# Tuning a nanobody against a Meiothermus protein

The target is a putative nucleotidyltransferase substrate binding domain-containing protein from Meiothermus.

Target sequence: MARSALVWTPPLGLLGRIHWEDGRVNLKKGGIAAIVGLARVYALEAGSLARPTLERLRAATQARLLPPGEAEDLSEAFLFLSQLRLRHQLTALLRNQTLSNRVAQAALSPREQQMLRQVFLLIRRAQHNLAARFRLQA

Starting nanobody, numbered sequentially rather than by an antibody scheme: EVQLVESGGGLVQPGGSLRLSCAASGGTSDTDLTGWFRQAPGKEREFVAAIYLLLGTTAYADSVKGRFTISADNSKNTAYLQMNSLKPEDTAVYYCAKINLDFNFDWGQGTLVTVSS

Folding the sequences together gives this model.
């Protein structure tokens, strides 16, 4: 259960820059799915029955398992990634095109690329924090 | 597994209105995209409208903008398609779909809408 939140690490290279594959990055693997997994693990540890990701993060804070600052940052990251995914997917649907979680670098403004990098760094730190927590409980 | 049950189709005169419902059960997620598609006789299935429940963001095909409204009631796991100012060219089987992060579509069985004098 806890290890499922750690399966997909963010697509970052050695210098903390986004690793683009064929000029693209996957917003699901190491992105949205990682945050969903983190929220699920913390909510289960808190004994919460909440299912929405943002409610799970709030439950984790209420149970004092996740600092309010980290929960707020993860919530904002989840919404940012979701907005990028939605823009990409709705455009594809309107054009009757194949859906994909891979977004081209060229489709992102420089500011969006900078924010995406910070989001991936945040997720990586949150995954490390989760891993440390479970080792202390074993 | 998600199961979708559509309702609300029927026969209506041009200019009339119908409200379609899509009740979902099973493993739904706040990351799912909910959409309506339609397939007219002799044509391919086409996108009609979508809602992203997390953000409340909607999108519509050009052919239905201003006439159709997609909405959702999260407490009931139900999406709705309000269809106003219906035209004969809106005649089709309407399908509800859930689209997950892996792009697996879960489809309903469809509900027939016939717009005829």

All structures and binding outcomes here are computed predictions, not measurements.

## 1. L54F

The binder's Leu54, in CDR2, rests against target Phe78 and Leu79. Phenylalanine here leaves predicted binding about the same. The ring finds no lasting contact, suggesting that this packing is dispensable. The starting design remains the parent sequence, the best so far.

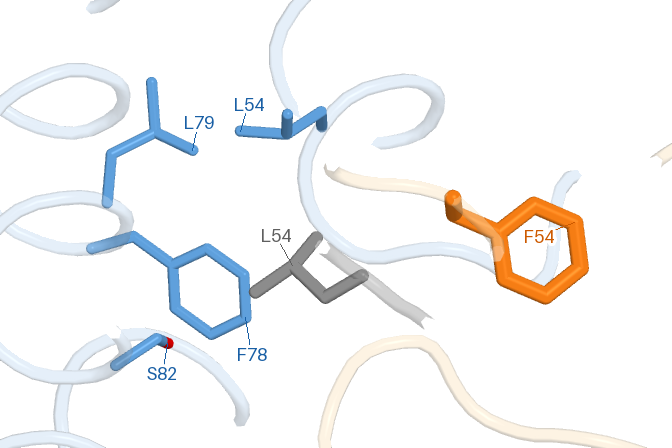
L54F, with the old side chain gray, the new one orange, and target residues including Phe78 and Leu79 blue. Dashes in these pictures mark polar contacts in a single prediction; a bond that most other predictions lack is treated as absent in the text.

## 2. L101K

In CDR3, Leu101 lies against target Lys28, Ile32 and Arg85, and its backbone hydrogen-bonds to target Asn101. Lysine is predicted to diminish binding, so leucine stays. The candidate cannot be placed reliably, but repulsion from the two basic target residues is a plausible cause.

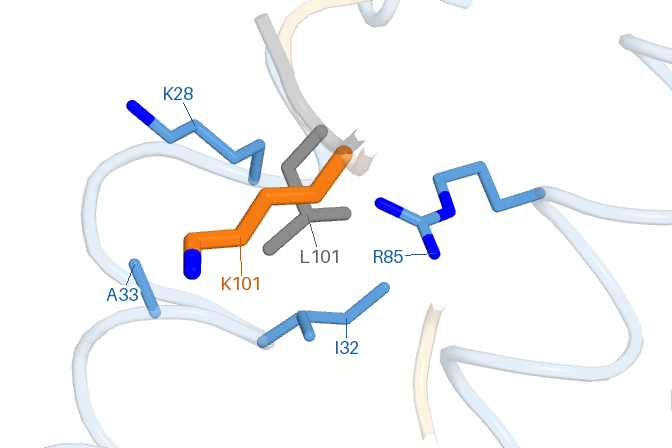
L101K beside target Lys28, Ile32 and Arg85.

## 3. L33I

Leu33, in CDR1, touches target Leu90. Its isomer is level with the parent sequence by the score and is not adopted. Isoleucine meets target Arg85 and Leu86 instead, perhaps an even trade of packing.

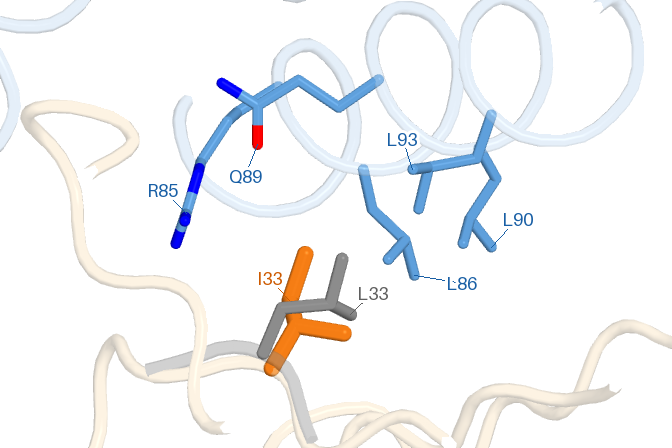
L33I near target Arg85, Leu86 and Leu90.

## 4. D30E+Y52F+F105I

Binder Asp30 touches target Pro52 and hydrogen-bonds to Thr53. Binder Tyr52 hydrogen-bonds to target Ser82 and contacts Leu86, while Phe105 leans on target Leu99. The candidate is superior by the score and becomes the parent sequence.

Glu30 preserves aspartate's contacts, Phe52 keeps only target Leu86, and Ile105 grazes target Leu99. The binder's Ile99 gains a backbone hydrogen bond to target Arg85 and packing with Leu93. Better seating of CDR3 may explain the gain, though no single substitution can be credited.

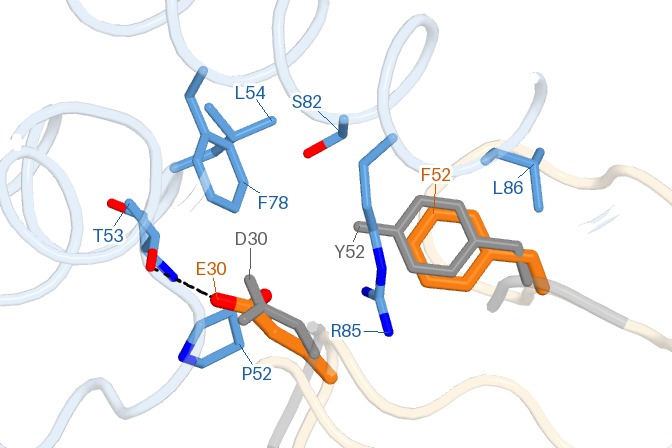
D30E+Y52F with target Pro52, Thr53, Ser82 and Leu86.

## 5. G56D

Gly56, in CDR2, has no consistent contact with the target. Aspartate is predicted to boost binding greatly and is carried forward. It finds no stable partner either, so contacts do not explain the result. An effect on loop shape or long-range electrostatics is possible.

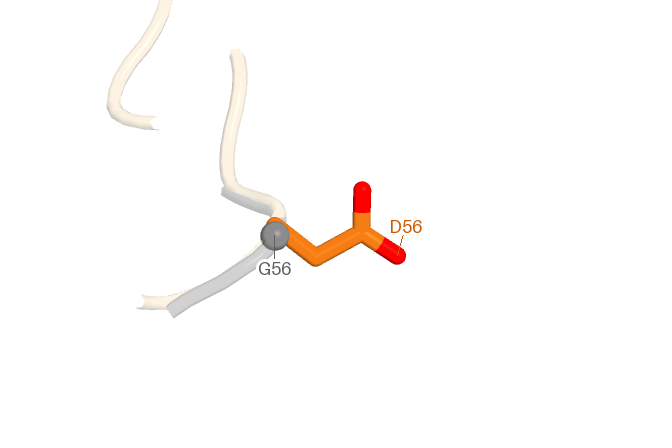
G56D, with no target residue close enough to draw.

## 6. E30N+T31M+I105H

Binder Glu30 engages target Pro52, Thr53 and Phe78. Binder Thr31 touches the same phenylalanine and bonds through its backbone to target Arg85, while Ile105 skims target Leu99. By the score, this candidate is far inferior and is discarded. No dependable binding arrangement emerges, leaving the responsible substitution unknown.

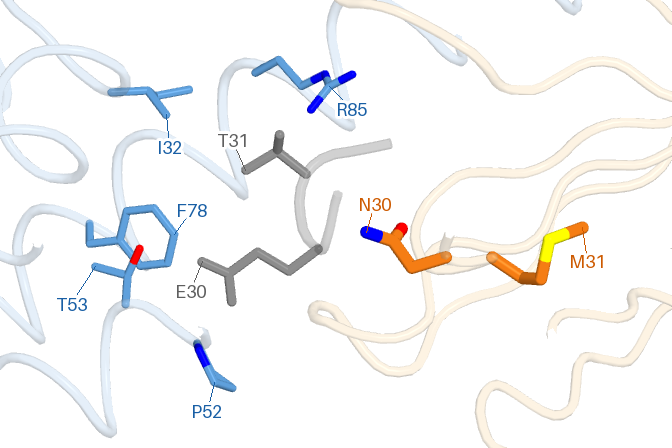
E30N+T31M overlaid on the parent's pose, near target Pro52, Thr53 and Phe78.

## 7. T31N+L33Q+I105E

Binder Thr31 contacts target Phe78 and Arg85, Leu33 meets target Leu90, and Ile105 brushes target Leu99. Replacing all three is predicted to diminish binding sharply, and the parent stands. Asn31 retains the phenylalanine contact, but Gln33 and Glu105 only graze the target, and binder positions 31 and 99 lose their backbone bonds to Arg85. Those losses, with polar groups facing leucines, probably contribute.

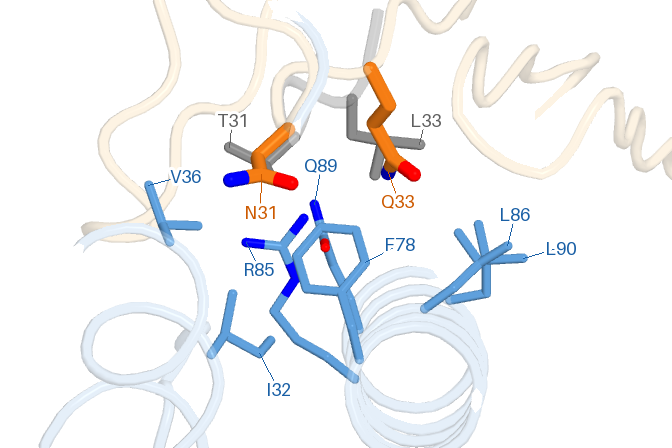
T31N+L33Q beside target Phe78, Arg85 and Leu90.

## 8. N100W+F103H+I105V

Binder Asn100 just reaches target Arg85 and Gln89, Phe103 lies against target Gln89, Leu99, Ser100 and Asn101, and Ile105 skims target Leu99. Predicted binding hardly changes, so nothing is adopted. Trp100 gains a backbone bond to Arg85, and His103 keeps most of phenylalanine's contacts. Losing the binder's Leu33 packing and the Asp102 salt bridge to target Lys28 may offset the new bond.

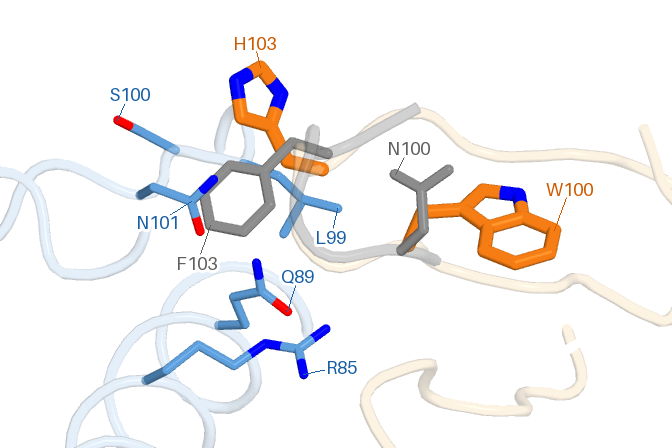
N100W+F103H with target Arg85, Gln89, Leu99 and Asn101.

## 9. L101I

Binder Leu101 sits against target Lys28, Ile32 and Arg85, with a backbone bond to target Asn101. Isoleucine roughly ties by the score, and leucine remains. Only the Lys28 and Ile32 contacts survive, suggesting that an aliphatic side chain covering them is sufficient.

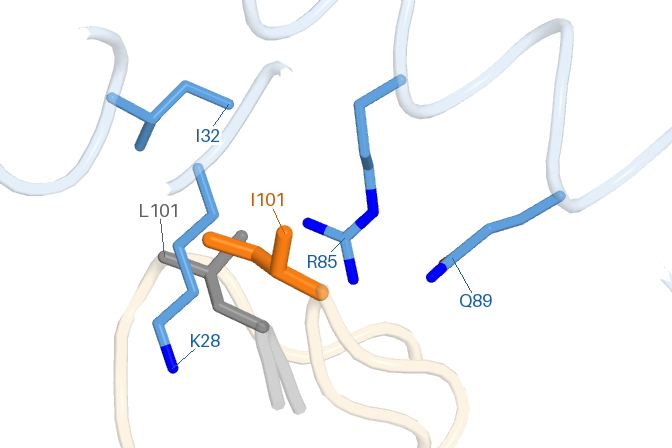
L101I near target Lys28, Ile32 and Arg85.

## 10. N100D

Binder Asn100 makes only glancing contact with target Arg85 and Gln89. Aspartate is predicted to boost binding and joins the parent sequence. Its backbone now hydrogen-bonds to both, and binder Phe47 gains a backbone bond to target Asn96. The negative charge may draw the loop toward Arg85, although no salt bridge appears.

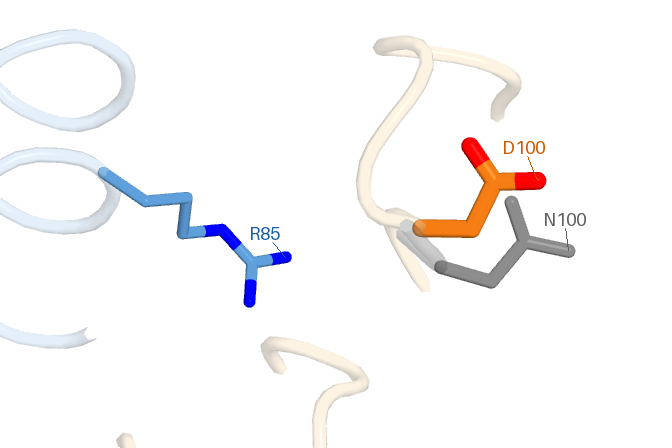
N100D beside target Arg85.

## 11. D32N+L101N+F103E

Binder Asp32 grazes target Arg85, Leu101 covers target Lys28, Ile32 and Arg85, and Phe103 now rests on target Gln89, Ala92 and Leu99. The combination is inferior by the score and is dropped. Asn32 has no lasting contact, the new Asn101 hydrogen-bonds to Arg85, and Glu103 shifts toward target Ser100. Binder positions 99 and 100 lose their backbone bonds to Arg85, which may outweigh the new contacts.

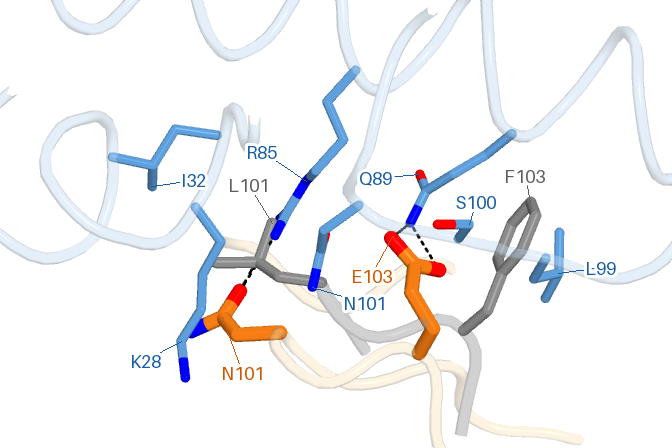
L101N+F103E with target Lys28, Arg85, Leu99 and Ser100.

## 12. T57L+D100E+F103E

Binder Thr57 touches target Leu86, the Asp100 backbone bonds to target Arg85 and Gln89, and Phe103 covers target Gln89, Ala92 and Leu99. These substitutions are predicted to diminish binding greatly, and none is kept. Leu57 retains its contact and Glu103 hydrogen-bonds to target Asn101, but Glu100 forfeits the backbone bonds and binder Asp102 loses its salt bridge. Disturbed CDR3 anchoring is a likely cause.

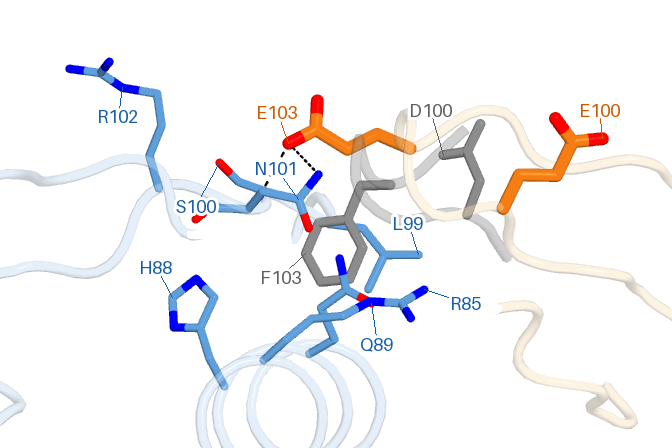
D100E+F103E near target Arg85, Gln89 and Asn101.

## 13. D32N+L54I+L101Y

Binder Asp32 brushes target Arg85, Leu54 meets target Phe78 and Leu79, and Leu101 lies among target Lys28, Ile32 and Arg85. Far inferior by the score, the candidate is set aside. Tyrosine may be too bulky, but the modelled placement is too uncertain to assign blame.

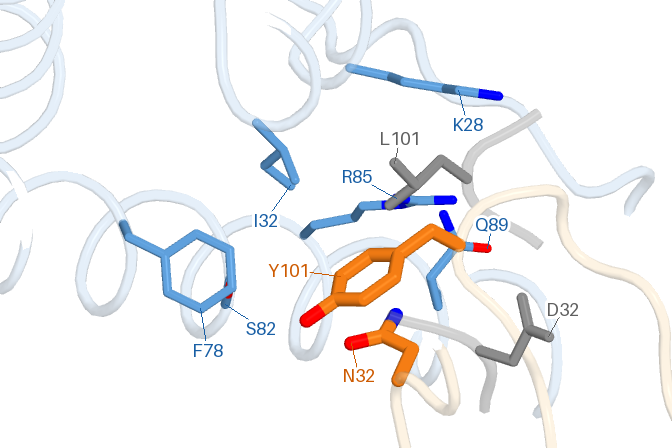
D32N+L101Y beside target Lys28, Ile32 and Arg85.

## 14. E30Y+L33W+L54F

Binder Glu30 hydrogen-bonds to target Thr53, Leu33 touches target Leu90, and Leu54 contacts target Phe78 and Leu79. Making all three aromatic is predicted to diminish binding severely, so the parent stays. The binder has no convincing placement. Since L54F alone is neutral in an earlier parent, suspicion falls on the bulkier residues at 30 and 33.

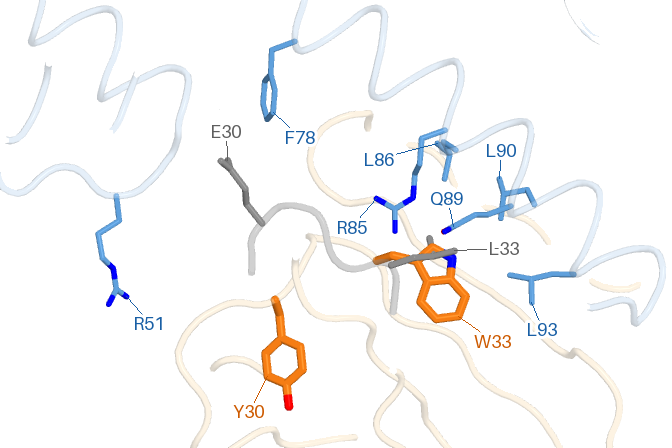
E30Y+L33W overlaid on the parent's pose, near target Arg51, Phe78 and Leu90.

## 15. T31R+D100Y+L101Y

Binder Thr31, Asp100 and Leu101 all engage target Arg85, and also reach target Phe78, Gln89 and Lys28, respectively. The candidate proves far inferior by the score and is rejected. Arg31 approaches the like charge of target Arg56, Tyr100 loses the backbone bond to Arg85, and Tyr101 trades Lys28 for target Ala33. Repulsion and crowding could both contribute.

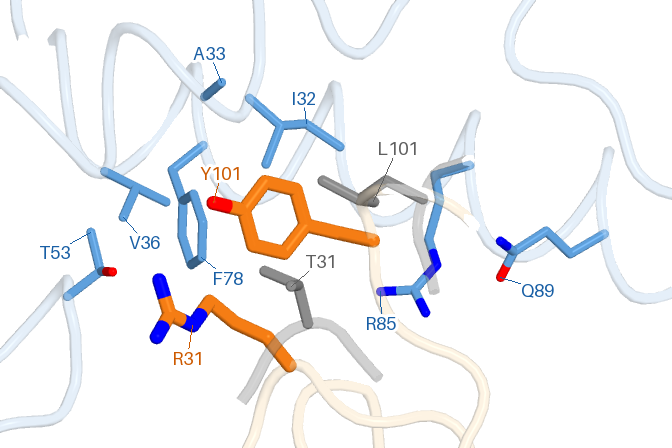
T31R+L101Y with target Ile32, Ala33, Phe78 and Arg85.

## 16. L54Q

Binder Leu54 rests on target Phe78 and Leu79. Glutamine is predicted to diminish binding greatly and is not kept. It touches only Phe78, while binder Phe47 and Asp100 lose their backbone bonds to the target. Because phenylalanine here sheds contacts without penalty, the likelier problem is a polar amide beside a hydrophobic patch, perhaps shifting the whole binder.

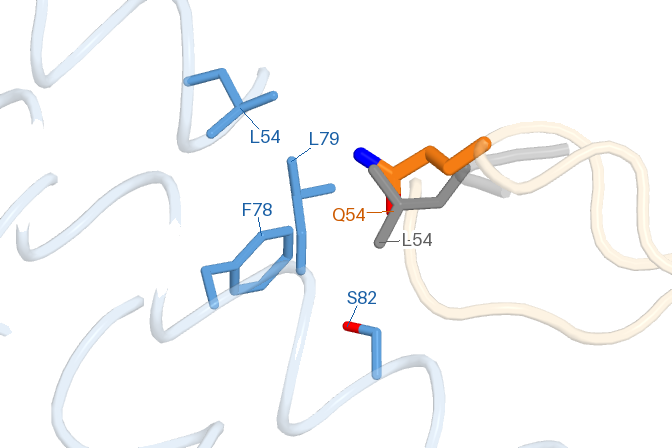
L54Q beside target Phe78, Leu79 and Ser82.

## The final design and what the target wants

The best design is candidate 10, carrying D30E+Y52F+G56D+N100D+F105I. It is far superior to the start by the score, and its interface is modelled with confidence.

Final sequence: EVQLVESGGGLVQPGGSLRLSCAASGGTSETDLTGWFRQAPGKEREFVAAIFLLLDTTAYADSVKGRFTISADNSKNTAYLQMNSLKPEDTAVYYCAKIDLDFNIDWGQGTLVTVSS

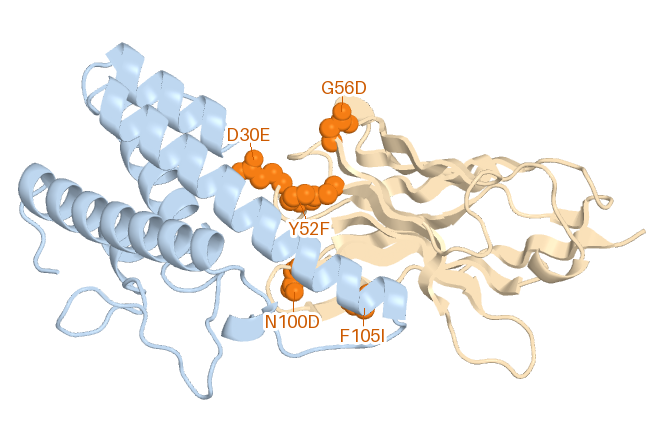
The final complex, with the target pale blue, the binder pale orange, and side chains that differ from the start as orange spheres.

The predictions favor hydrophobic coverage of the target's helical face. Binder Leu54 meets target Phe78 and Leu79, Phe52 and Leu55 meet target Leu86, Leu33 meets target Leu90, and framework Phe37 and Phe47 meet target Leu93. In CDR3, they favor leucine or isoleucine at 101 and probably a ring at 103.

Polar anchors surround this packing. Binder Glu30 bonds to target Thr53, Asp102 pairs with target Lys28, and the backbones of binder positions 31, 99 and 100 hold target Arg85. Aspartate at 56 and at 100 each improves predicted binding as a single substitution.

The clearest things to avoid are glutamine at 54 and lysine at 101. Combined substitutions also argue, less directly, against arginine at 31, glutamate at 103, and large aromatics at 30, 33 or 101.